Changing a minibinder against a DUF1858 domain-containing protein

The target is a DUF1858 domain-containing protein from Myxococcota.

Target sequence: MRDGPDLGLRRVPTEALQTMLRQLHRGQLACPITPVALAGLGLQDLSESIMNGLRGLDAAGVRAVLVAVLGERTPR

Starting binder sequence: SAADRRLSRRRRRHASRFLEHLMLFLARKGYSPSQIREFFRRNRDIIMESLRAHGFTPAEANRAIREAIRSYPRIRRRARAQ

In silico complex, binder last:
């Protein structure tokens, strides 16, 4: 199944995913992710999409999904 | 110190969970073992950055990656059995 649980993240811009990964690396993104935290990063307009992809995941899970989605976008 | 060793063990467990989650996610998307090797080759920098952030040296990170790729067929079978 190529379009599994990351369907919510397909429309999230690469820059937003990179911002979240950077904040997670710095210890500045609490997990499980909340809409309030996303608004604090200026991502409120993407909150529904991001929550659909990342709701309930701990930091390791969030990092893995972000890396997977960003990695699929990396040019050959 | 004991506190430093405790922090290091937590970071290593977190990094191990990161790789396990990544492999499971890709397995659920149907990646073959050869596609996993290509994914890790293509995305080496972002994966290494994530592992280094958890205190892995480059050598430890490379070993963890090799072990993860080697174990992927087993992880894939487990994911498909769900």
């Amino acid at each position: 199944m190529r379009d599994g649980p990351d369907l919510g993240l397909r429309r999230v811009p690469t820059e937003a995913l990179q911002t979240m990964l950077r904040q997670l690396h710095r210890g500045q993104l609490a997990c499980p992710i909340t809409p309030v935290a996303l608004a604090g990063l200026g991502l409120q307009d993407l909150s529904e999409s991001i929550m659909n992809g990342l709701r309930g995941l701990d930091a390791a899970g969030v990092r893995a999904v972000l890396v997977a989605v960003l990695g699929e976008r990396t040019p050959r | 110190s004991a506190a430093d060793r405790r922090l290091s063990r937590r970071r290593r467990r977190h990094a191990s969970r990161f790789l396990e989650h990544l492999m499971l996610f890709l397995a659920r998307k149907g990646y073959s073992p050869s596609q996993i090797r290509e994914f890790f080759r293509r995305n080496r920098d972002i994966i290494m950055e994530s592992l280094r952030a958890h205190g892995f040296t480059p050598a430890e990170a490379n070993r963890a990656i090799r072990e993860a790729i080697r174990s992927y067929p087993r992880i894939r079978r487990r994911a498909r059995a769900q």

All structures and binding effects described here are computer predictions, not laboratory measurements.

What does R11E do to the starting binder, which is the current lead? Arg11, in the binder's first helix, makes no lasting contact with the target. Predicted binding is essentially unchanged. Glu11 makes none either, which probably explains why reversing the charge matters so little.

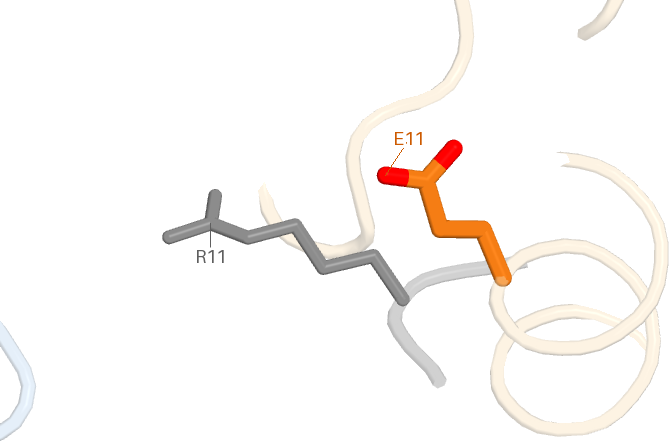
R11E, with the old side chain gray and the new one orange; target residues, blue in these close-ups, are too distant to appear. The close-ups each come from a single predicted structure, whose polar contacts are dashed; the description keeps to bonds found in a majority of the models.

How does E60Q fare? Glu60, in the binder's third helix, also lacks a stable target contact. Predicted affinity stays about level. Gln60 remains clear of the target, although binder Ser50 loses its contact with target Arg63.

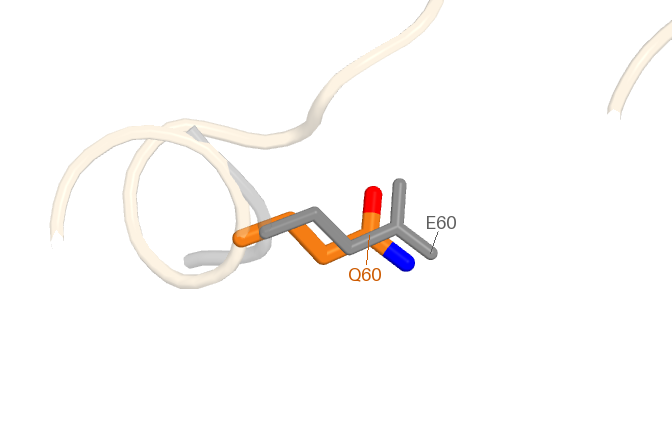
E60Q, with no target residue near enough to draw.

What happens with F25Y+K29R in the first helix? Binder Phe25 lies against target Asp6, Val65 and Ala68, while Lys29 touches target Arg2 and forms salt bridges with Asp6 and Glu72. Predicted binding is much the same. Tyr25 keeps the packing and adds a hydrogen bond to Asp6, and Arg29 keeps the bridges but approaches the like-charged target Arg10. Preserving the ring and the charge seems sufficient.

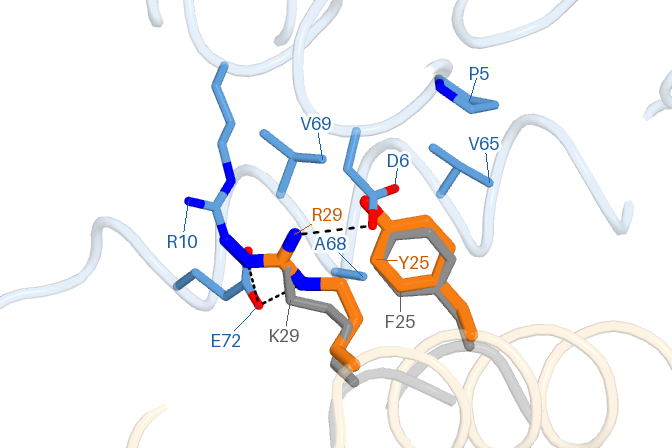
F25Y+K29R, with target Asp6, Arg10, Val65, Ala68 and Glu72.

What about K29F+E38Y? Binder Lys29 pairs with target Asp6 and Glu72, while Glu38, in the second helix, has no regular partner. Predicted affinity decreases sharply. Phe29 rests on target Gly4, Pro5, Leu7, Ala68 and Glu72 but cannot form salt bridges, and binder Phe25 and Phe39 both lose target Ala68. Tyr38 finds no partner. The missing positive charge is a likely cause, though the two changes cannot be separated.

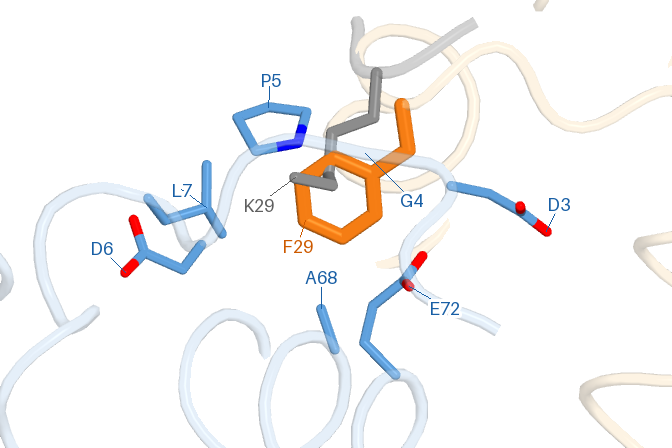
K29F, with target Gly4, Pro5, Asp6, Leu7, Ala68 and Glu72.

How does H14E+S50T compare? In the binder, first-helix His14 grazes target Ala60, and second-helix Ser50 touches target Arg63. This mutant is a better predicted binder and becomes the current lead. Glu14 still only grazes Ala60, whereas Thr50 packs against target His25 and hydrogen bonds to it. Threonine's combination of methyl and hydroxyl may suit that ring, but neither change is tested alone.

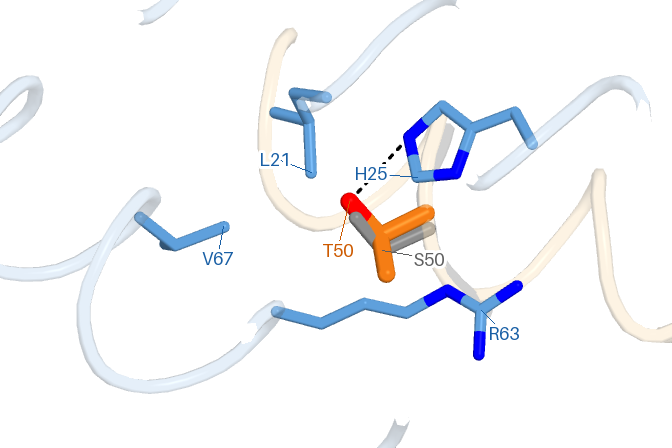
S50T, with target Leu21, His25, Arg63 and Val67.

Does Q35E make a difference? Gln35, in the binder's second helix, has no persistent target contact. Predicted binding is about the same, so the current lead stays. Glu35 forms a salt bridge with target Arg2, which binder Gly30 and Tyr31 now also reach. Contacts so near a chain end may be too mobile to add much.

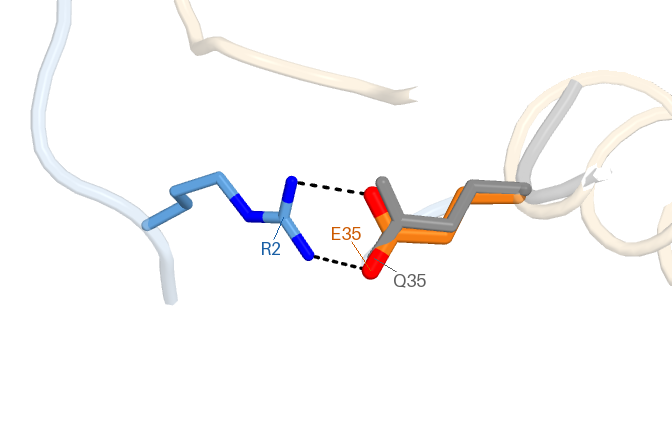
Q35E, with target Arg2.

What follows from Y31K+E38L? Tyr31, in a binder loop, hydrogen bonds to target Glu72, and in the current lead Glu38 forms a salt bridge with target Arg76. Predicted binding is greatly reduced. Lys31 pairs with Glu72, but binder Lys29 loses that partner, and Leu38 cannot replace the bridge to Arg76. Competition between the lysines, the loss of the acid, or both could be responsible.

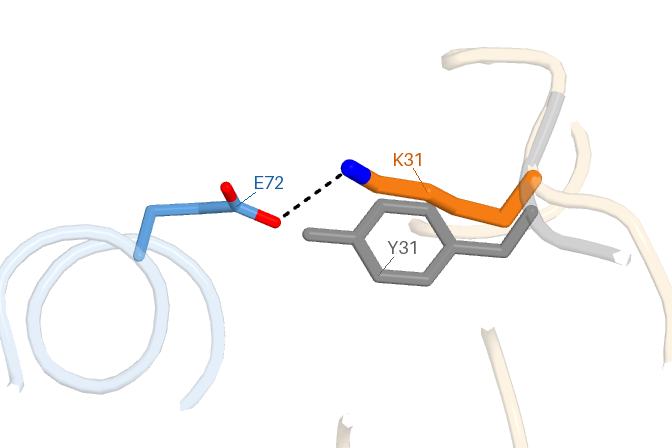
Y31K, with target Glu72.

How does the second helix respond to R42N+I47F? Binder Arg42 hydrogen bonds to the backbone of target Gly71 and Thr74 and lies against Arg76, while Ile47 just reaches target Val67. The mutant is a much poorer predicted binder. Asn42 makes only glancing contacts, probably because it is too short. Phe47 packs against Val67, but binder Leu22 loses that contact and Ile46 loses target Leu21 and Leu70, so the bulky ring may also disturb the fit.

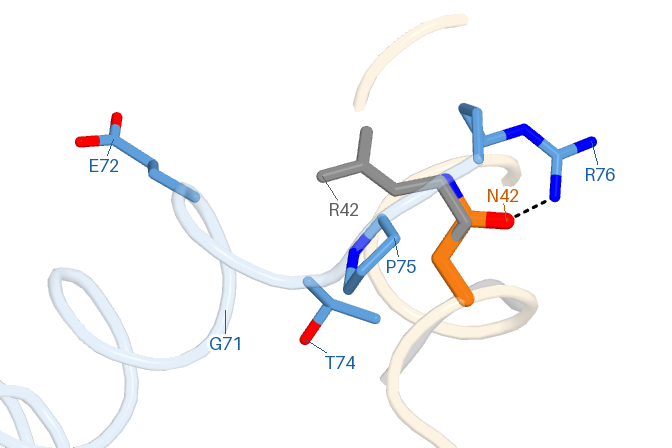
R42N, with target Gly71, Glu72, Thr74, Pro75 and Arg76.

What is the effect of F18V+E38W? Binder Phe18, in the first helix, covers target Arg63, Ala64 and Val67, and Glu38 pairs with target Arg76. There is a large decrease in predicted affinity. Val18 touches Ala60, Arg63 and Ala64 but misses Val67, Trp38 only brushes Arg76, and binder Thr50 loses its hydrogen bond to target His25. Reduced nonpolar coverage and the lost salt bridge are both plausible causes.

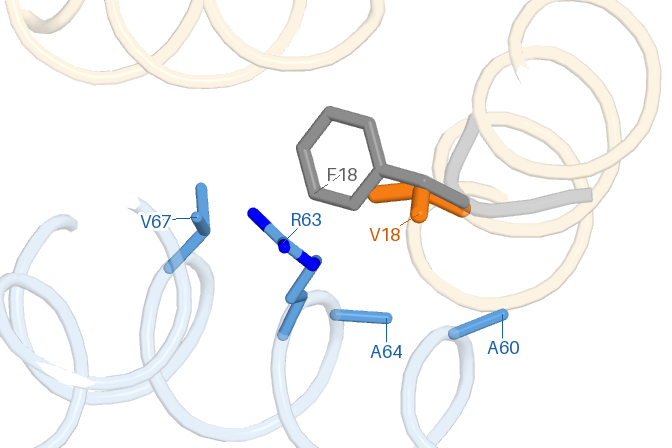
F18V, with target Ala60, Arg63, Ala64 and Val67.

Where does L22M+F39M leave the binder? Its first-helix Leu22 sits on target Val67 and Ala68, and its second-helix Phe39 on Ala68 and Gly71. Predicted binding is strongly reduced. Met22 keeps the old contacts and adds target Ala64, while Met39 shifts from Ala68 toward Glu72. Binder Ile46 loses target Leu70, and Thr50 its hydrogen bond. Flexible methionines may reproduce the original shape poorly despite being nonpolar, though either could be the main cause.

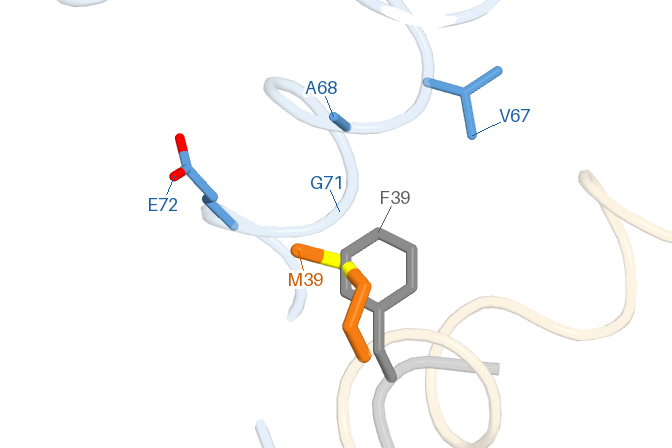
F39M, with target Val67, Ala68, Gly71 and Glu72.

And L22N alone? Binder Leu22 rests on the nonpolar side chains of target Val67 and Ala68. Predicted affinity decreases steeply. The mutant cannot be placed reliably on the target, so its contacts are unknown. A polar amide probably fits this patch badly because burial strips away its water without supplying hydrogen-bond partners.

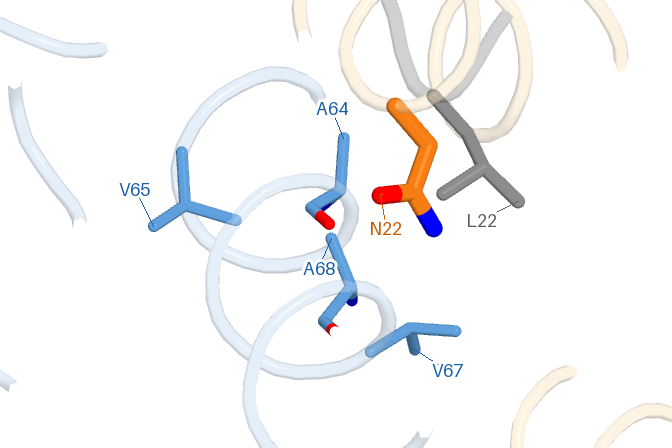
L22N laid onto the earlier design's pose, with target Ala64, Val65, Val67 and Ala68.

What does H54I do? His54, in the binder's second helix, packs against target Arg63. Predicted binding is improved, and this mutant becomes the current lead, carrying H14E+S50T with it. Ile54 itself hardly touches Arg63, but binder Glu14 now forms a salt bridge with that arginine and Thr50 packs against it. Removing the histidine ring may let Arg63 settle more comfortably, although the contacts do not establish the cause.

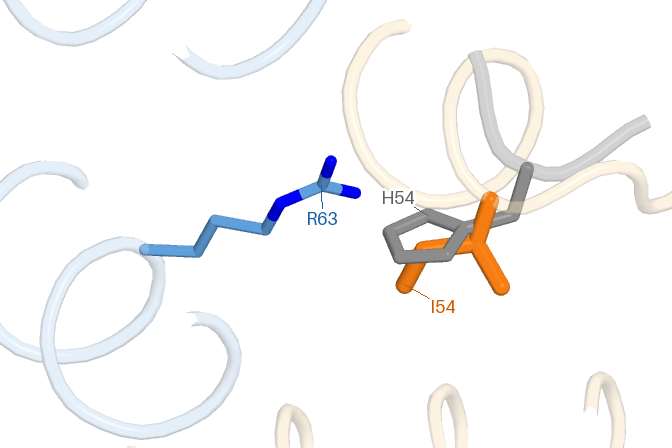
H54I, with target Arg63.

Does P58R matter? Pro58, in the binder's third helix, holds no steady contact with the target. Predicted affinity hardly moves. Arg58 also stays out of the interface, which probably accounts for the tolerance.

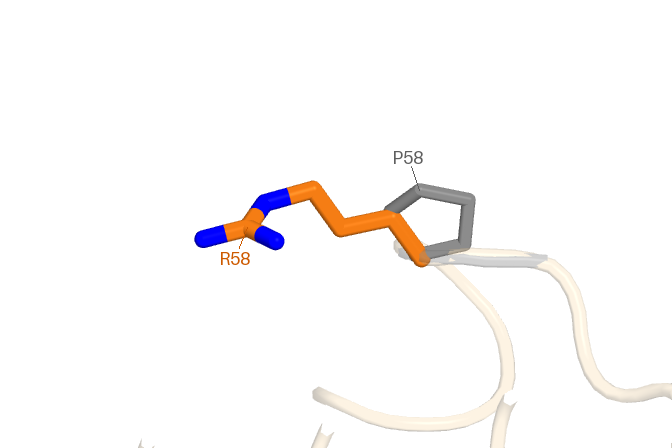
P58R, with no target residue in drawing range.

What if E14H+T50S restores the starting residues at those positions? Binder Glu14 now pairs with target Arg63, and Thr50 contacts Arg63 and hydrogen bonds to target His25. Predicted binding is roughly unchanged, and the current lead keeps Glu14 and Thr50. His14 packs against target Ala60, and Ser50 retains only Arg63. With Ile54 present, the salt bridge and hydrogen bond appear dispensable, so the bridge is unlikely to explain the gain from H54I by itself.

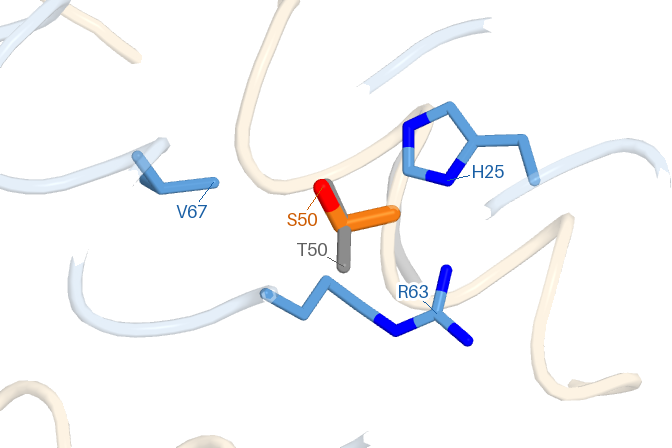
T50S, with target His25, Arg63 and Val67.

How does H21N+R28Q fare in the first helix? Binder His21 lies against target Ala60 and Gly61, while Arg28 has no lasting contact. The mutant is about as good a predicted binder as the current lead. Asn21 only skims Ala60, Gly61 and Ala64, and Gln28 gains no partner, suggesting that the histidine's packing contributes little.

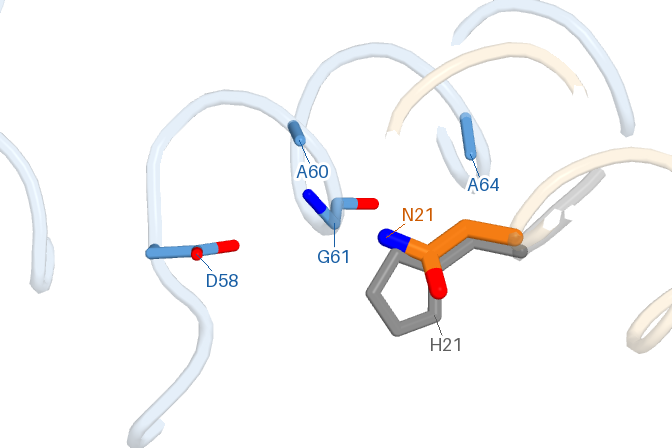
H21N, with target Asp58, Ala60, Gly61 and Ala64.

What does K29R do by itself? Binder Lys29 bridges target Asp6 and Glu72. Predicted affinity remains similar. Arg29 preserves these bridges while again nearing target Arg10, so either positive side chain seems to serve this acidic site.

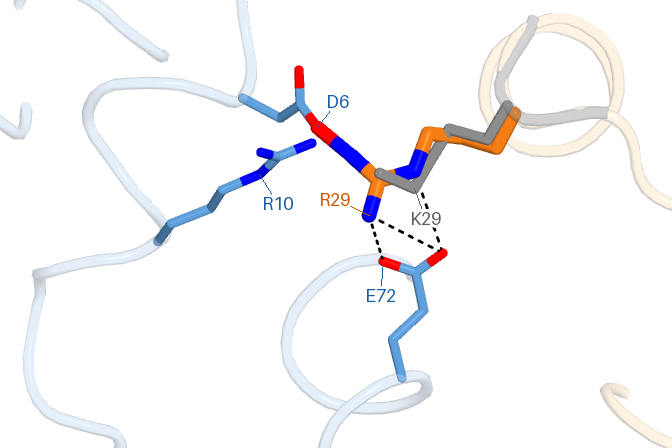
K29R, with target Asp6, Arg10 and Glu72.

What happens in the binder's loop with Y31Q? Tyr31 hydrogen bonds to target Glu72. Predicted binding is effectively unchanged. Gln31 makes no stable contact, and binder Lys29 packs less against Glu72 but keeps its salt bridge. The tyrosine's bond looks optional, so its loss alone is unlikely to explain the result of Y31K+E38L.

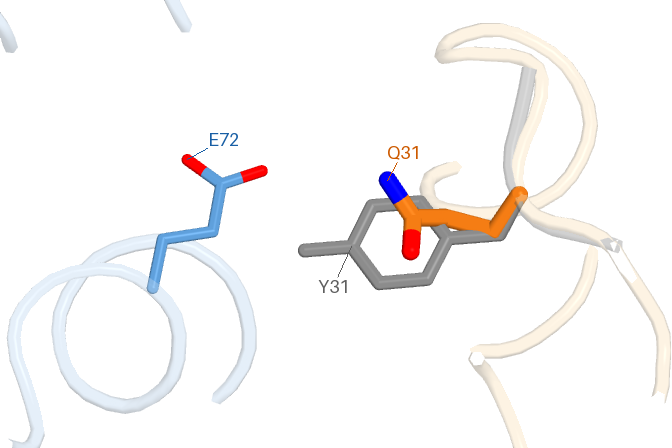
Y31Q, with target Glu72.

How does F25N+L26E compare? In the binder's first helix, Phe25 covers target Asp6, Val65 and Ala68, and Leu26 lightly touches Ala68 and Glu72. Predicted affinity decreases by a wide margin. Asn25 only grazes target Ala64 and Val65, and Glu26 grazes Ala68. Binder Leu22 slips off Ala68, and Tyr31 loses its hydrogen bond. Removing the ring and placing an acid near Glu72 could each contribute.

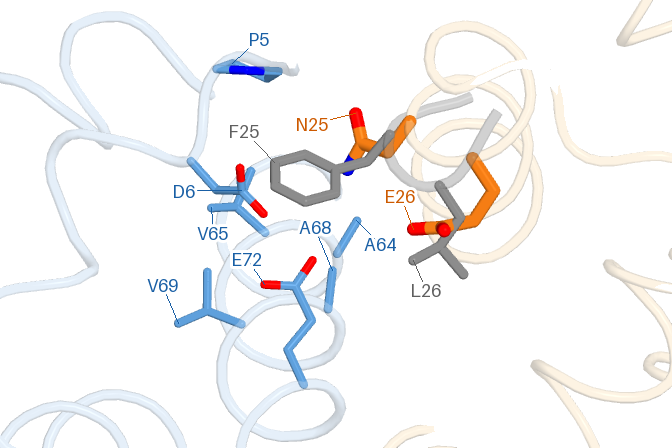
F25N+L26E, with target Asp6, Ala64, Val65, Ala68 and Glu72.

What about H21N without a second change? Binder His21 rests on target Ala60 and Gly61. Predicted binding is about level with the current lead. Asn21 again makes only faint contacts with these residues and Ala64, supporting the view that this position does not need a ring.

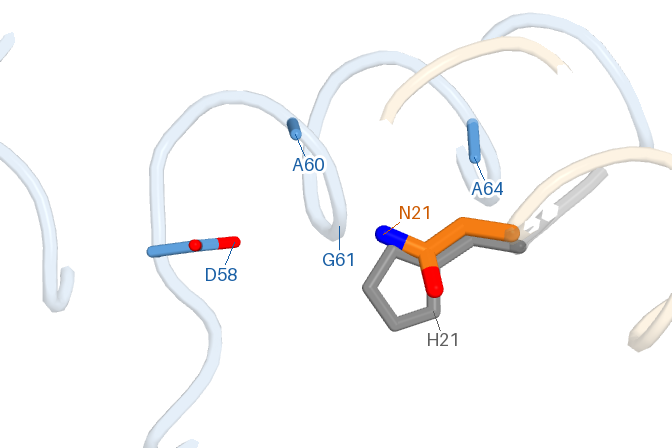
H21N, shown beside target Asp58, Ala60, Gly61 and Ala64.

The best design overall carries H14E+S50T+H54I. It is a far better predicted binder than the starting design, and its interface is modelled with confidence.

Final binder sequence: SAADRRLSRRRRREASRFLEHLMLFLARKGYSPSQIREFFRRNRDIIMETLRAIGFTPAEANRAIREAIRSYPRIRRRARAQ

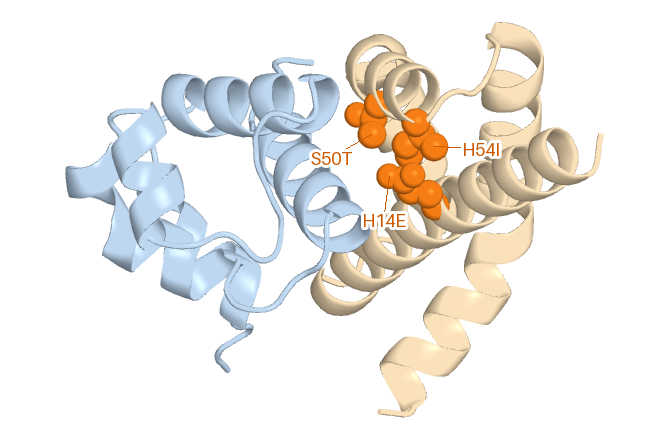
The final complex, with the target pale blue, the binder pale orange and the side chains that differ from the start as orange spheres.

The predictions favor a binder that covers the target helix from Ala60 to Glu72 with closely fitting nonpolar side chains. Leucine at binder position 22 has the most direct support. Phe18, Phe39 and an aromatic residue at 25 also look worth keeping, although their evidence comes from paired changes. Binder Ile46, itself never varied, extends this surface to target Leu21, Val67 and Leu70.

Around that core, the predictions favor lysine or arginine at binder position 29 for target Asp6 and Glu72, and Arg42 alongside the untested Asn43 for hydrogen bonds to target Gly71 and Thr74. Near target Arg63, they prefer isoleucine to histidine at binder position 54, with Glu14 and Thr50 useful earlier but replaceable once Ile54 is present. Binder positions 11, 21, 28, 35, 58 and 60 tolerate the changes tried, and 31 accepts glutamine.

The predictions argue against making the core polar, shrinking its rings or giving up the positive charge at binder position 29. They also suggest caution with Glu38: every mutant replacing it with a bulky or nonpolar residue is a much poorer predicted binder, though each carries another change too.